User: How does a binder grip a site where an exposed strand needs hydrogen-bond partners and greasy side chains lie beside charged ones? The target is the quinol monooxygenase YgiN from Victivallis, and the binder is a 64-residue minibinder.

Target sequence: MFNIIGVLSINPNSGDKLAQLLSPLIAASRKDPGCIGYDCKRDELNADTYLFIETWKDDASLDAHMQTAHFKTFVEQVDAILEAPLELHKIMLD

Starting binder: SRPMHTLKSPGQTFIFIGTPPSPKRIAEMRADERRRKAIAKRQGKDTTEYERFLRKLDEIEREQ

Computed backbone of the complex, before any changes:
């Protein structure tokens, strides 16, 4: 079991568009096998930065998630409002 | 469909998806990984994974 911190940096004034893209992603991702937790929060210190906070059972579960239609659709649609690439940081608890 | 880069060294894994990282972000990551490599070297640990990480940063930078 491990955590993912995803760093999502968006262009100015894109928060409403991002919220529209996030809602279906989060709802679907919480149902993905091996998903223990899945959320996205705005960084209070950097107004255009959002953080995915995820917990996965194992690497296979995360890999399968990244192959789902809802993940791929999100990546394709969010690209137009990204200031930087989506960064995923894997945090080991041991 | 989107470009994906995985950078892995002891204790950390980064996955970049979509637009390439900025030169500033690459410089920050390079500086941090060099520091982590230097610490590992002083501890007598293998540095191969740190060097691989640094080479992948160079590859990403060249692609921009």
């Amino acid at each position: 079991m491990f955590n993912i911190i995803g760093v999502l940096s968006i262009n100015p004034n894109s928060g409403d568009k991002l919220a529209q893209l996030l809602s279906p992603l989060i709802a679907a991702s919480r149902k993905d096998p091996g998903c223990i937790g899945y959320d996205c929060k705005r960084d209070e210190l950097n107004a255009d930065t959002y953080l995915f906070i995820e917990t996965w059972k194992d690497d296979a579960s995360l890999d399968a998630h990244m192959q789902t239609a809802h993940f791929k659709t999100f990546v394709e649609q969010v690209d137009a409002i990204l200031e930087a690439p989506l960064e995923l940081h894997k945090i080991m608890l041991d | 469909s989107r470009p994906m880069h995985t950078l892995k060294s002891p204790g950390q894994t980064f996955i970049f998806i979509g637009t390439p990282p900025s030169p500033k972000r690459i410089a920050e990551m390079r500086a941090d990984e060099r520091r982590r490599k230097a610490i590992a070297k002083r501890q007598g640990k293998d540095t191969t994974e740190y060097e691989r990480f640094l080479r992948k940063l160079d590859e990403i930078e060249r692609e921009q």

Advisor: It has to satisfy backbone and side chains together. The starting binder pairs its second strand with the target strand running from Leu86 to Lys90, and also reaches a neighbouring target helix. All structures and binding outcomes here are computed predictions, with no assay behind them. Each trial is compared with the parent, the best design so far.

User: Binder Phe14, in the pairing strand, rests against target His89. Assess whether F14Q is likely to gain or lose affinity.

Advisor: Likely to lose it. The variant has no reliable predicted placement, so its contacts are unknown. Polar glutamine may cover the histidine ring less well.

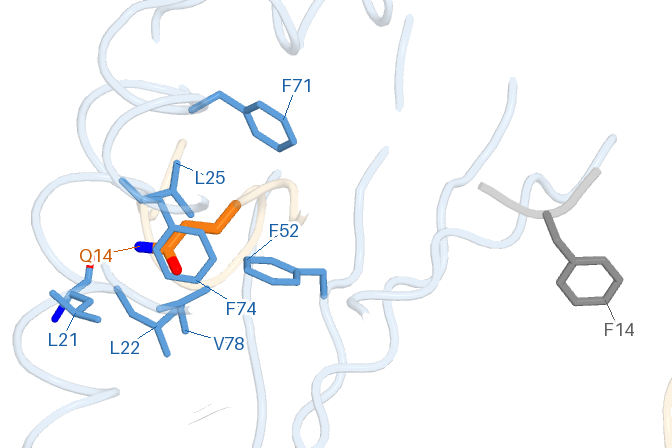
F14Q overlaid on the parent's pose, with the old side chain gray, the new one orange, and target residues including Phe52, Phe71 and Phe74 blue. The close-ups each come from a single predicted structure, whose polar contacts are dashed; a bond that most other predictions lack is treated as absent in the text.

User: Statement: F14Y, at that same contact with target His89, would impair recognition. True?

Advisor: Not true; predicted recognition stays steady. Tyr14 still lies against the histidine, and its hydroxyl apparently adds little. A tie leaves the parent unchanged.

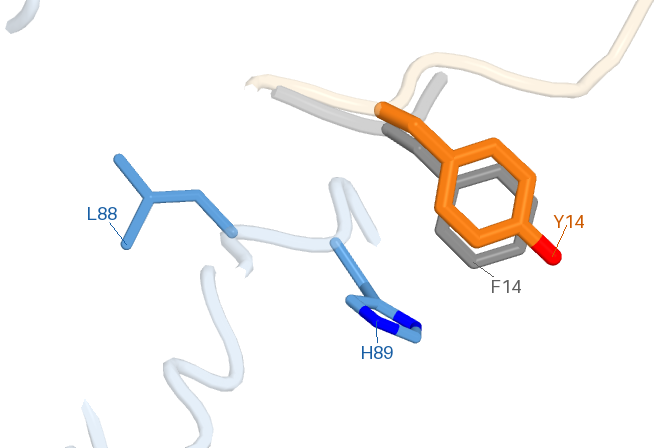
F14Y beside target Leu88 and His89.

User: Binder Thr13, Ile15 and Ile17 pair with the backbones of target Lys90, Leu88 and Leu86, respectively. Ile15 also presses against Leu88, and Ile17 against target Phe71, Val75 and Leu86. Is binding impaired by T13Y+I15W+I17Y?

Advisor: Yes, it is predicted to be impaired, and no dependable pose emerges. The large aromatics may crowd the strands apart, but no single substitution can be blamed.

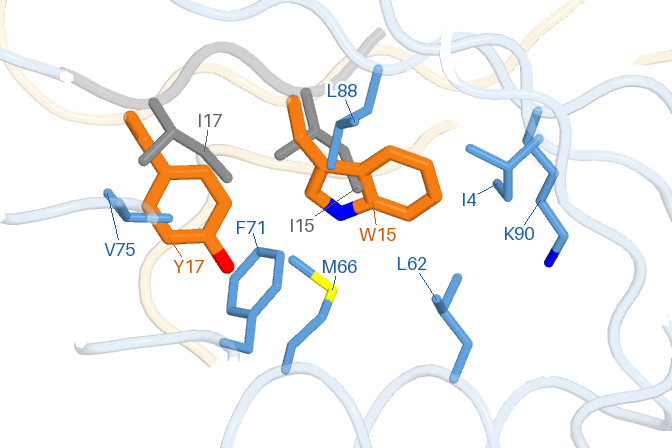
I17Y and I15W among target residues including Met66, Phe71, Val75 and Leu88.

User: Binder Ile15 meets target Leu88 through both backbone and side chain. Does the I15L variant lose affinity?

Advisor: No, computed affinity is preserved. Leu15 keeps both interactions, suggesting that the position of the branch matters little here. Ile15 stays.

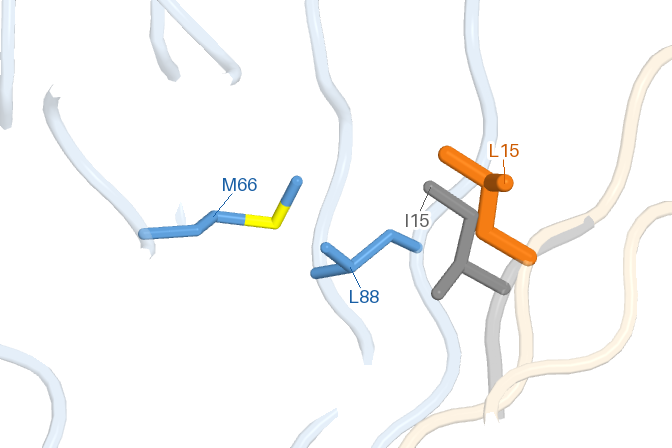
I15L next to target Met66 and Leu88.

User: Binder Thr19, in the loop after the strand, only grazes target Asp79 and Pro85. Say whether T19K raises binding.

Advisor: It does in the prediction, and this variant becomes the parent. Lys19 hydrogen-bonds to the backbone of target Leu82 and lies against Ala84 and Pro85, although binder Pro21 loses its contact with Pro85. Lysine's length probably lets its amine reach a carbonyl while its carbons cover the target loop.

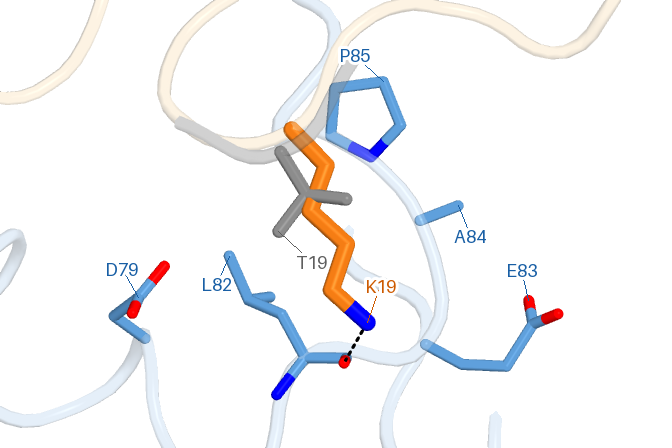
T19K with target Asp79 and the loop from Leu82 to Pro85.

User: Binder Phe16, in the strand, touches target Pro85 and Glu87. Assess whether F16L is likely to gain or lose affinity.

Advisor: Likely to gain it, so F16L is carried forward. Leu16 touches target Glu87, while binder Pro21 returns to target Pro85. The smaller hydrophobic side chain may let the neighbouring loop settle closer.

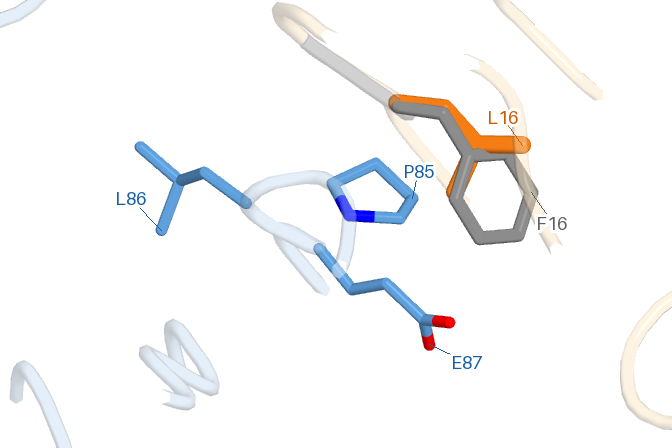
F16L against target Pro85, Leu86 and Glu87.

User: Binder Thr13 now leans on target Lys90 as well as pairing with its backbone. Statement: T13V would impair recognition. True?

Advisor: Not true; modelled recognition holds. Val13 makes the same contacts with a similar shape, so threonine's hydroxyl seems dispensable. The parent keeps Thr13.

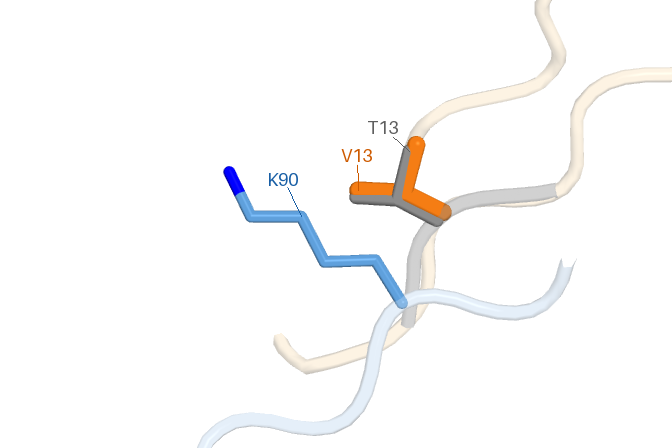
T13V beside target Lys90.

User: Binder Leu16 touches target Glu87, Lys19 engages target Leu82, Ala84 and Pro85, and loop residue Pro20 brushes target Pro85. Is binding impaired by L16K+K19R+P20I?

Advisor: Yes, predicted binding is severely impaired, with no trustworthy placement. Adding charge to the strand, enlarging the loop's cation or removing a rigid proline could each contribute, and this trial cannot separate them.

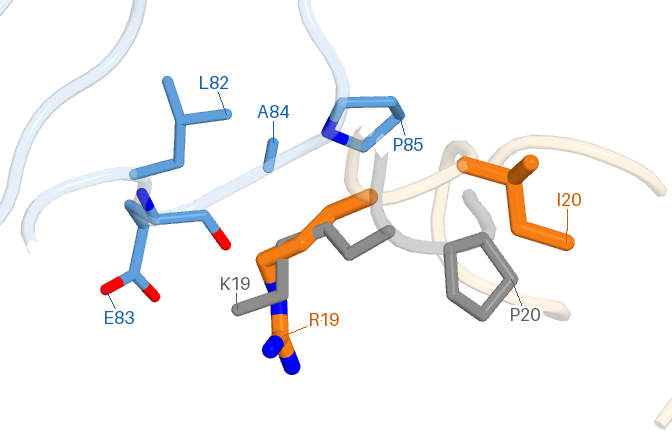
K19R and P20I overlaid on the parent's pose, with target Leu82 to Pro85.

User: Binder Ile17 nestles among target Phe71, Val75, Leu86 and Leu88. Pro20 skims target Pro85, and Arg25, in the binder's first helix, forms a salt bridge with target Glu87. Does I17M+P20K+R25S lose affinity?

Advisor: Yes, a large loss is expected, and the pose is uncertain. Serine cannot supply the salt bridge, methionine may fit the patch differently, and the loop may loosen. Their individual effects are unknown.

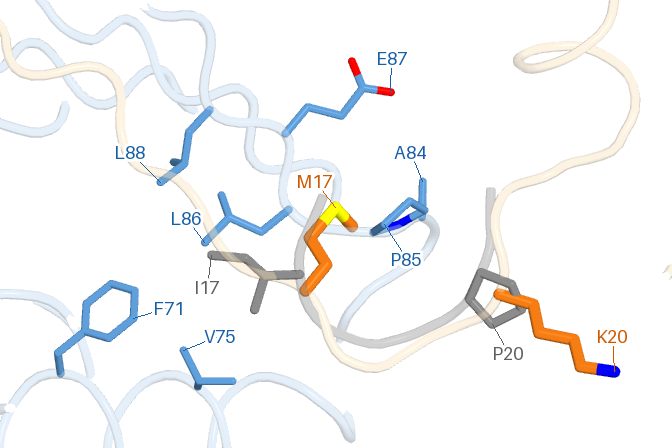
I17M and P20K overlaid on the parent's pose, with target Phe71, Val75 and Ala84 to Leu88.

User: Binder Arg2, in a loop, contacts target Val75, Glu76 and Asp79 in the starting design but has no stable partner in this parent. Say whether R2V raises binding.

Advisor: It does, as modelled, and R2V joins the parent. Val2 sits against target Val75 and Glu76, and the backbone of binder Lys19 gains a hydrogen bond to target Asp79. A compact nonpolar group probably settles on this helix more readily than flexible arginine.

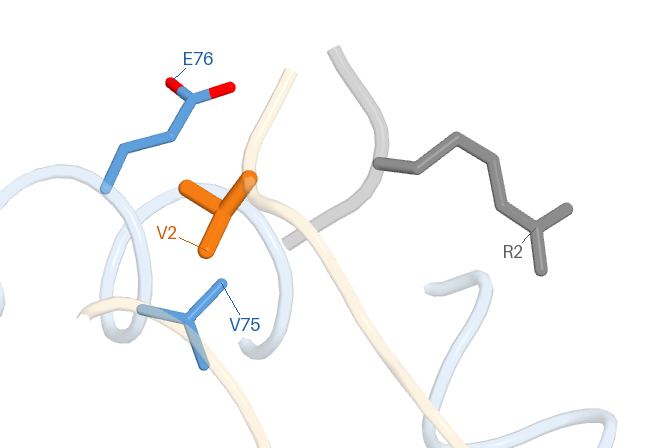
R2V near target Val75 and Glu76, with the earlier binder overlaid on the new pose.

User: Besides that bond to target Asp79, binder Lys19 touches target Leu82 and bonds to its backbone. Assess whether K19Y is likely to gain or lose affinity.

Advisor: Likely to lose a great deal. Tyr19 hydrogen-bonds to the backbones of target Leu82, Glu83 and Ala84 and rests on Ala84 and Pro85, but the Asp79 bond disappears. These contacts hardly explain so large a drop. Losing a positive charge near acidic residues may matter.

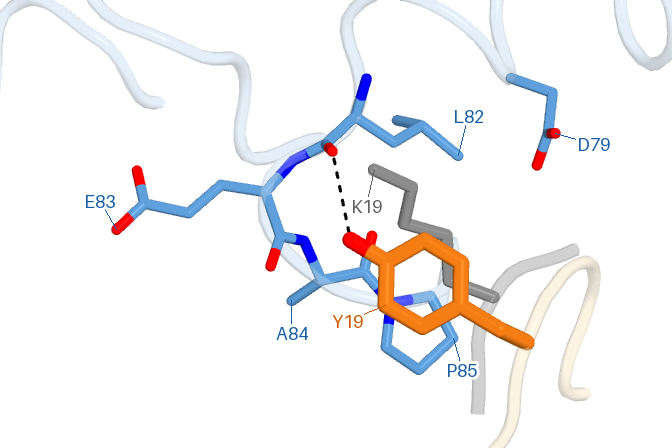
K19Y with target Asp79 and Leu82 to Pro85.

User: Binder Leu16 lies against target Glu87. Statement: L16K alone would impair recognition. True?

Advisor: True, predicted recognition is greatly impaired, and no reliable pose remains. Despite the nearby glutamate, this position seems to need hydrophobic packing. L16K could therefore be enough to explain the result for L16K+K19R+P20I, though that does not clear the other substitutions.

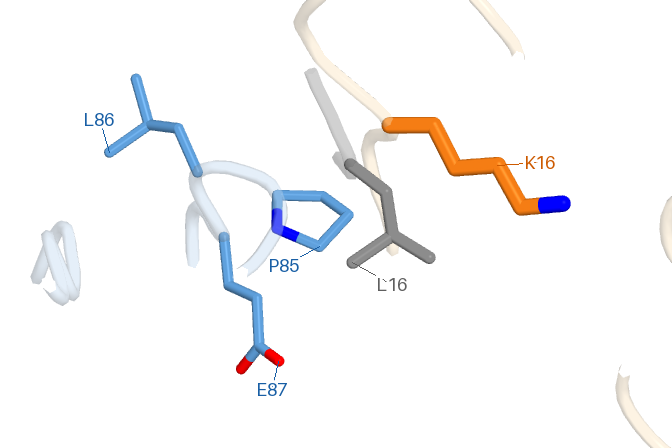
L16K beside target Pro85, Leu86 and Glu87.

User: Binder Val2 touches target Val75 and Glu76, strand residue Gln12 has no lasting contact, and Phe14 meets target His89. Is binding impaired by V2I+Q12K+F14I?

Advisor: Not at all; it is predicted to be enhanced, and all three are carried forward. Ile2 and Ile14 keep their predecessors' partners, Lys12 finds no steady one, and binder Leu16 gains contact with target Pro85. Snugger packing is plausible, but the credit belongs to the set.

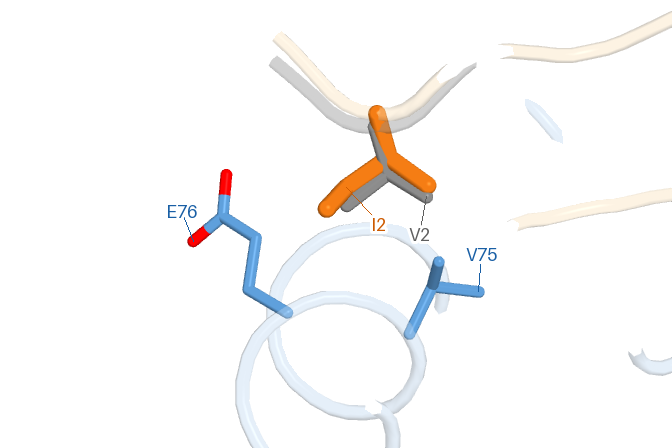
V2I against target Val75 and Glu76.

User: Binder Ile17 still contacts target Phe71, Val75, Leu86 and Leu88. Does the I17V variant lose affinity?

Advisor: No, expected affinity is about the same. Val17 keeps target Val75 and Leu86, including the backbone pairing, but no longer reaches Phe71 or Leu88. Binder Lys19 also loses its bond to target Asp79. The remaining contacts apparently suffice, and the parent retains Ile17.

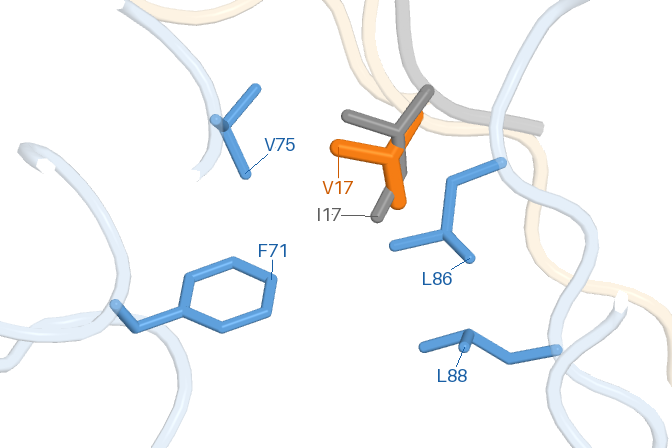
I17V among target Phe71, Val75, Leu86 and Leu88.

User: Binder Ile15 now touches target Met66 as well as Leu88. Say whether I15M raises binding.

Advisor: It doesn't; computed binding is flat. Met15 preserves those contacts and the backbone pairing, so this position seems to accept various medium-sized hydrophobic side chains. Ile15 remains.

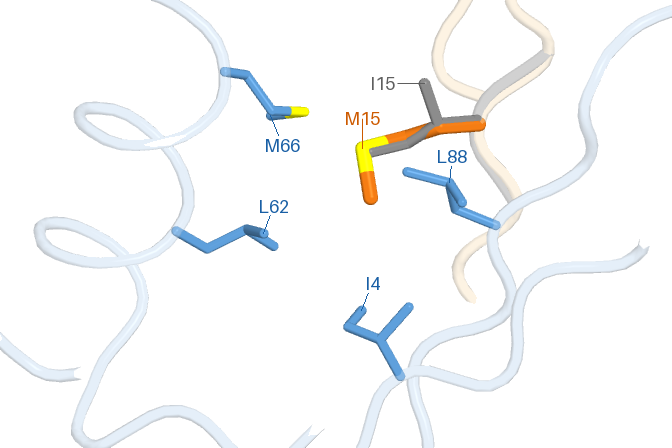
I15M with target Ile4, Leu62, Met66 and Leu88.

User: Binder Pro21, in the loop, rests on target Pro85. Assess whether P21F is likely to gain or lose affinity.

Advisor: Likely to lose it. Phe21 reaches target Glu87 as well as Pro85, but binder Leu16 loses target Pro85 and binder Lys19 loses target Asp79. The bulky ring may gain its contact by displacing its neighbours.

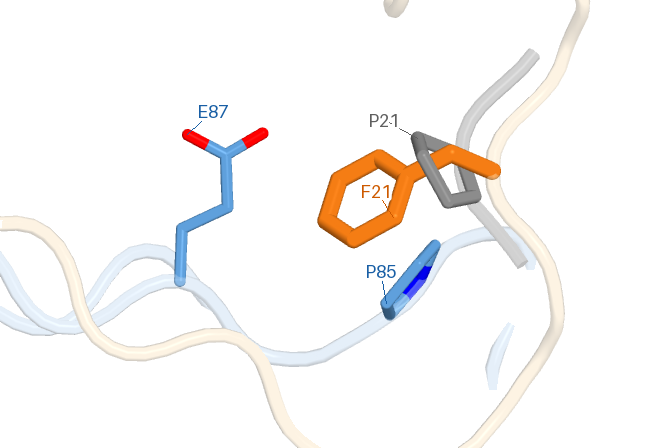
P21F beside target Pro85 and Glu87.

User: Binder Thr13 pairs with and leans on target Lys90. Statement: T13K would impair recognition. True?

Advisor: True, modelled recognition is badly impaired, and the binder cannot be placed with confidence. Repulsion between the lysines is plausible, as is the loss of the strand-favoring branched shape that threonine and valine share.

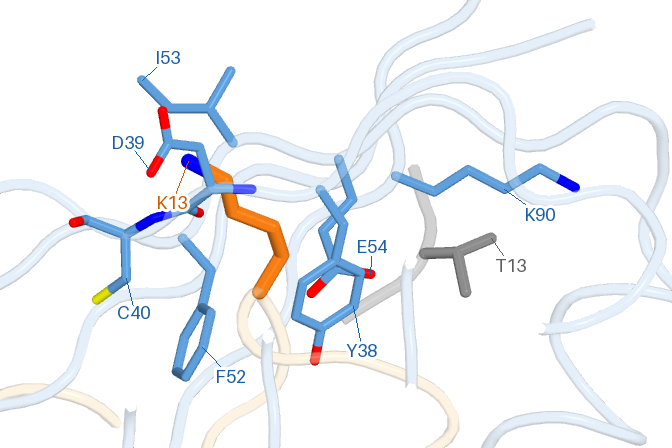
T13K overlaid on the parent's pose, with target residues including Asp39, Glu54 and Lys90.

User: Which design ranks best overall?

Advisor: The parent carrying R2I+Q12K+F14I+F16L+T19K relative to the start. It is predicted to bind far better than the starting binder, and its interface is modelled with confidence.

Final binder: SIPMHTLKSPGKTIILIGKPPSPKRIAEMRADERRRKAIAKRQGKDTTEYERFLRKLDEIEREQ

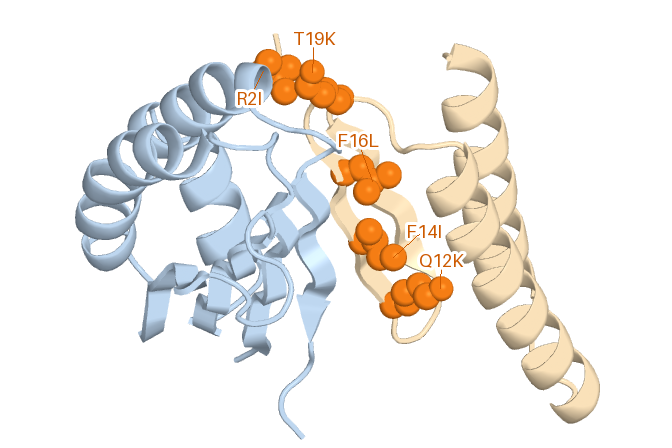
The final complex, with the target pale blue, the binder pale orange and side chains that differ from the start as orange spheres.

User: What does this target want from a binder?

Advisor: The predictions favor a strand whose positions 13, 15 and 17 pair with the backbones of target Lys90, Leu88 and Leu86. Binder position 13 suits threonine or valine, 15 takes isoleucine, leucine or methionine, and 17 takes isoleucine or valine against the patch around target Val75. On the strand's other face, they favor an aromatic or isoleucine at 14 against target His89, and leucine at 16 against target Pro85 and Glu87.

Around that strand, they favor a branched hydrophobic residue at binder position 2 on the target helix, lysine at 19 near target Asp79 and Leu82, and proline at 21. Binder Arg25 keeps its salt bridge with target Glu87, though its contribution is never isolated.

They disfavor lysine at binder position 13 or 16, glutamine at 14, tyrosine at 19, phenylalanine at 21, and large aromatics at 13, 15 and 17 together. Neither a nearby opposite charge nor an extra contact guarantees better predicted binding.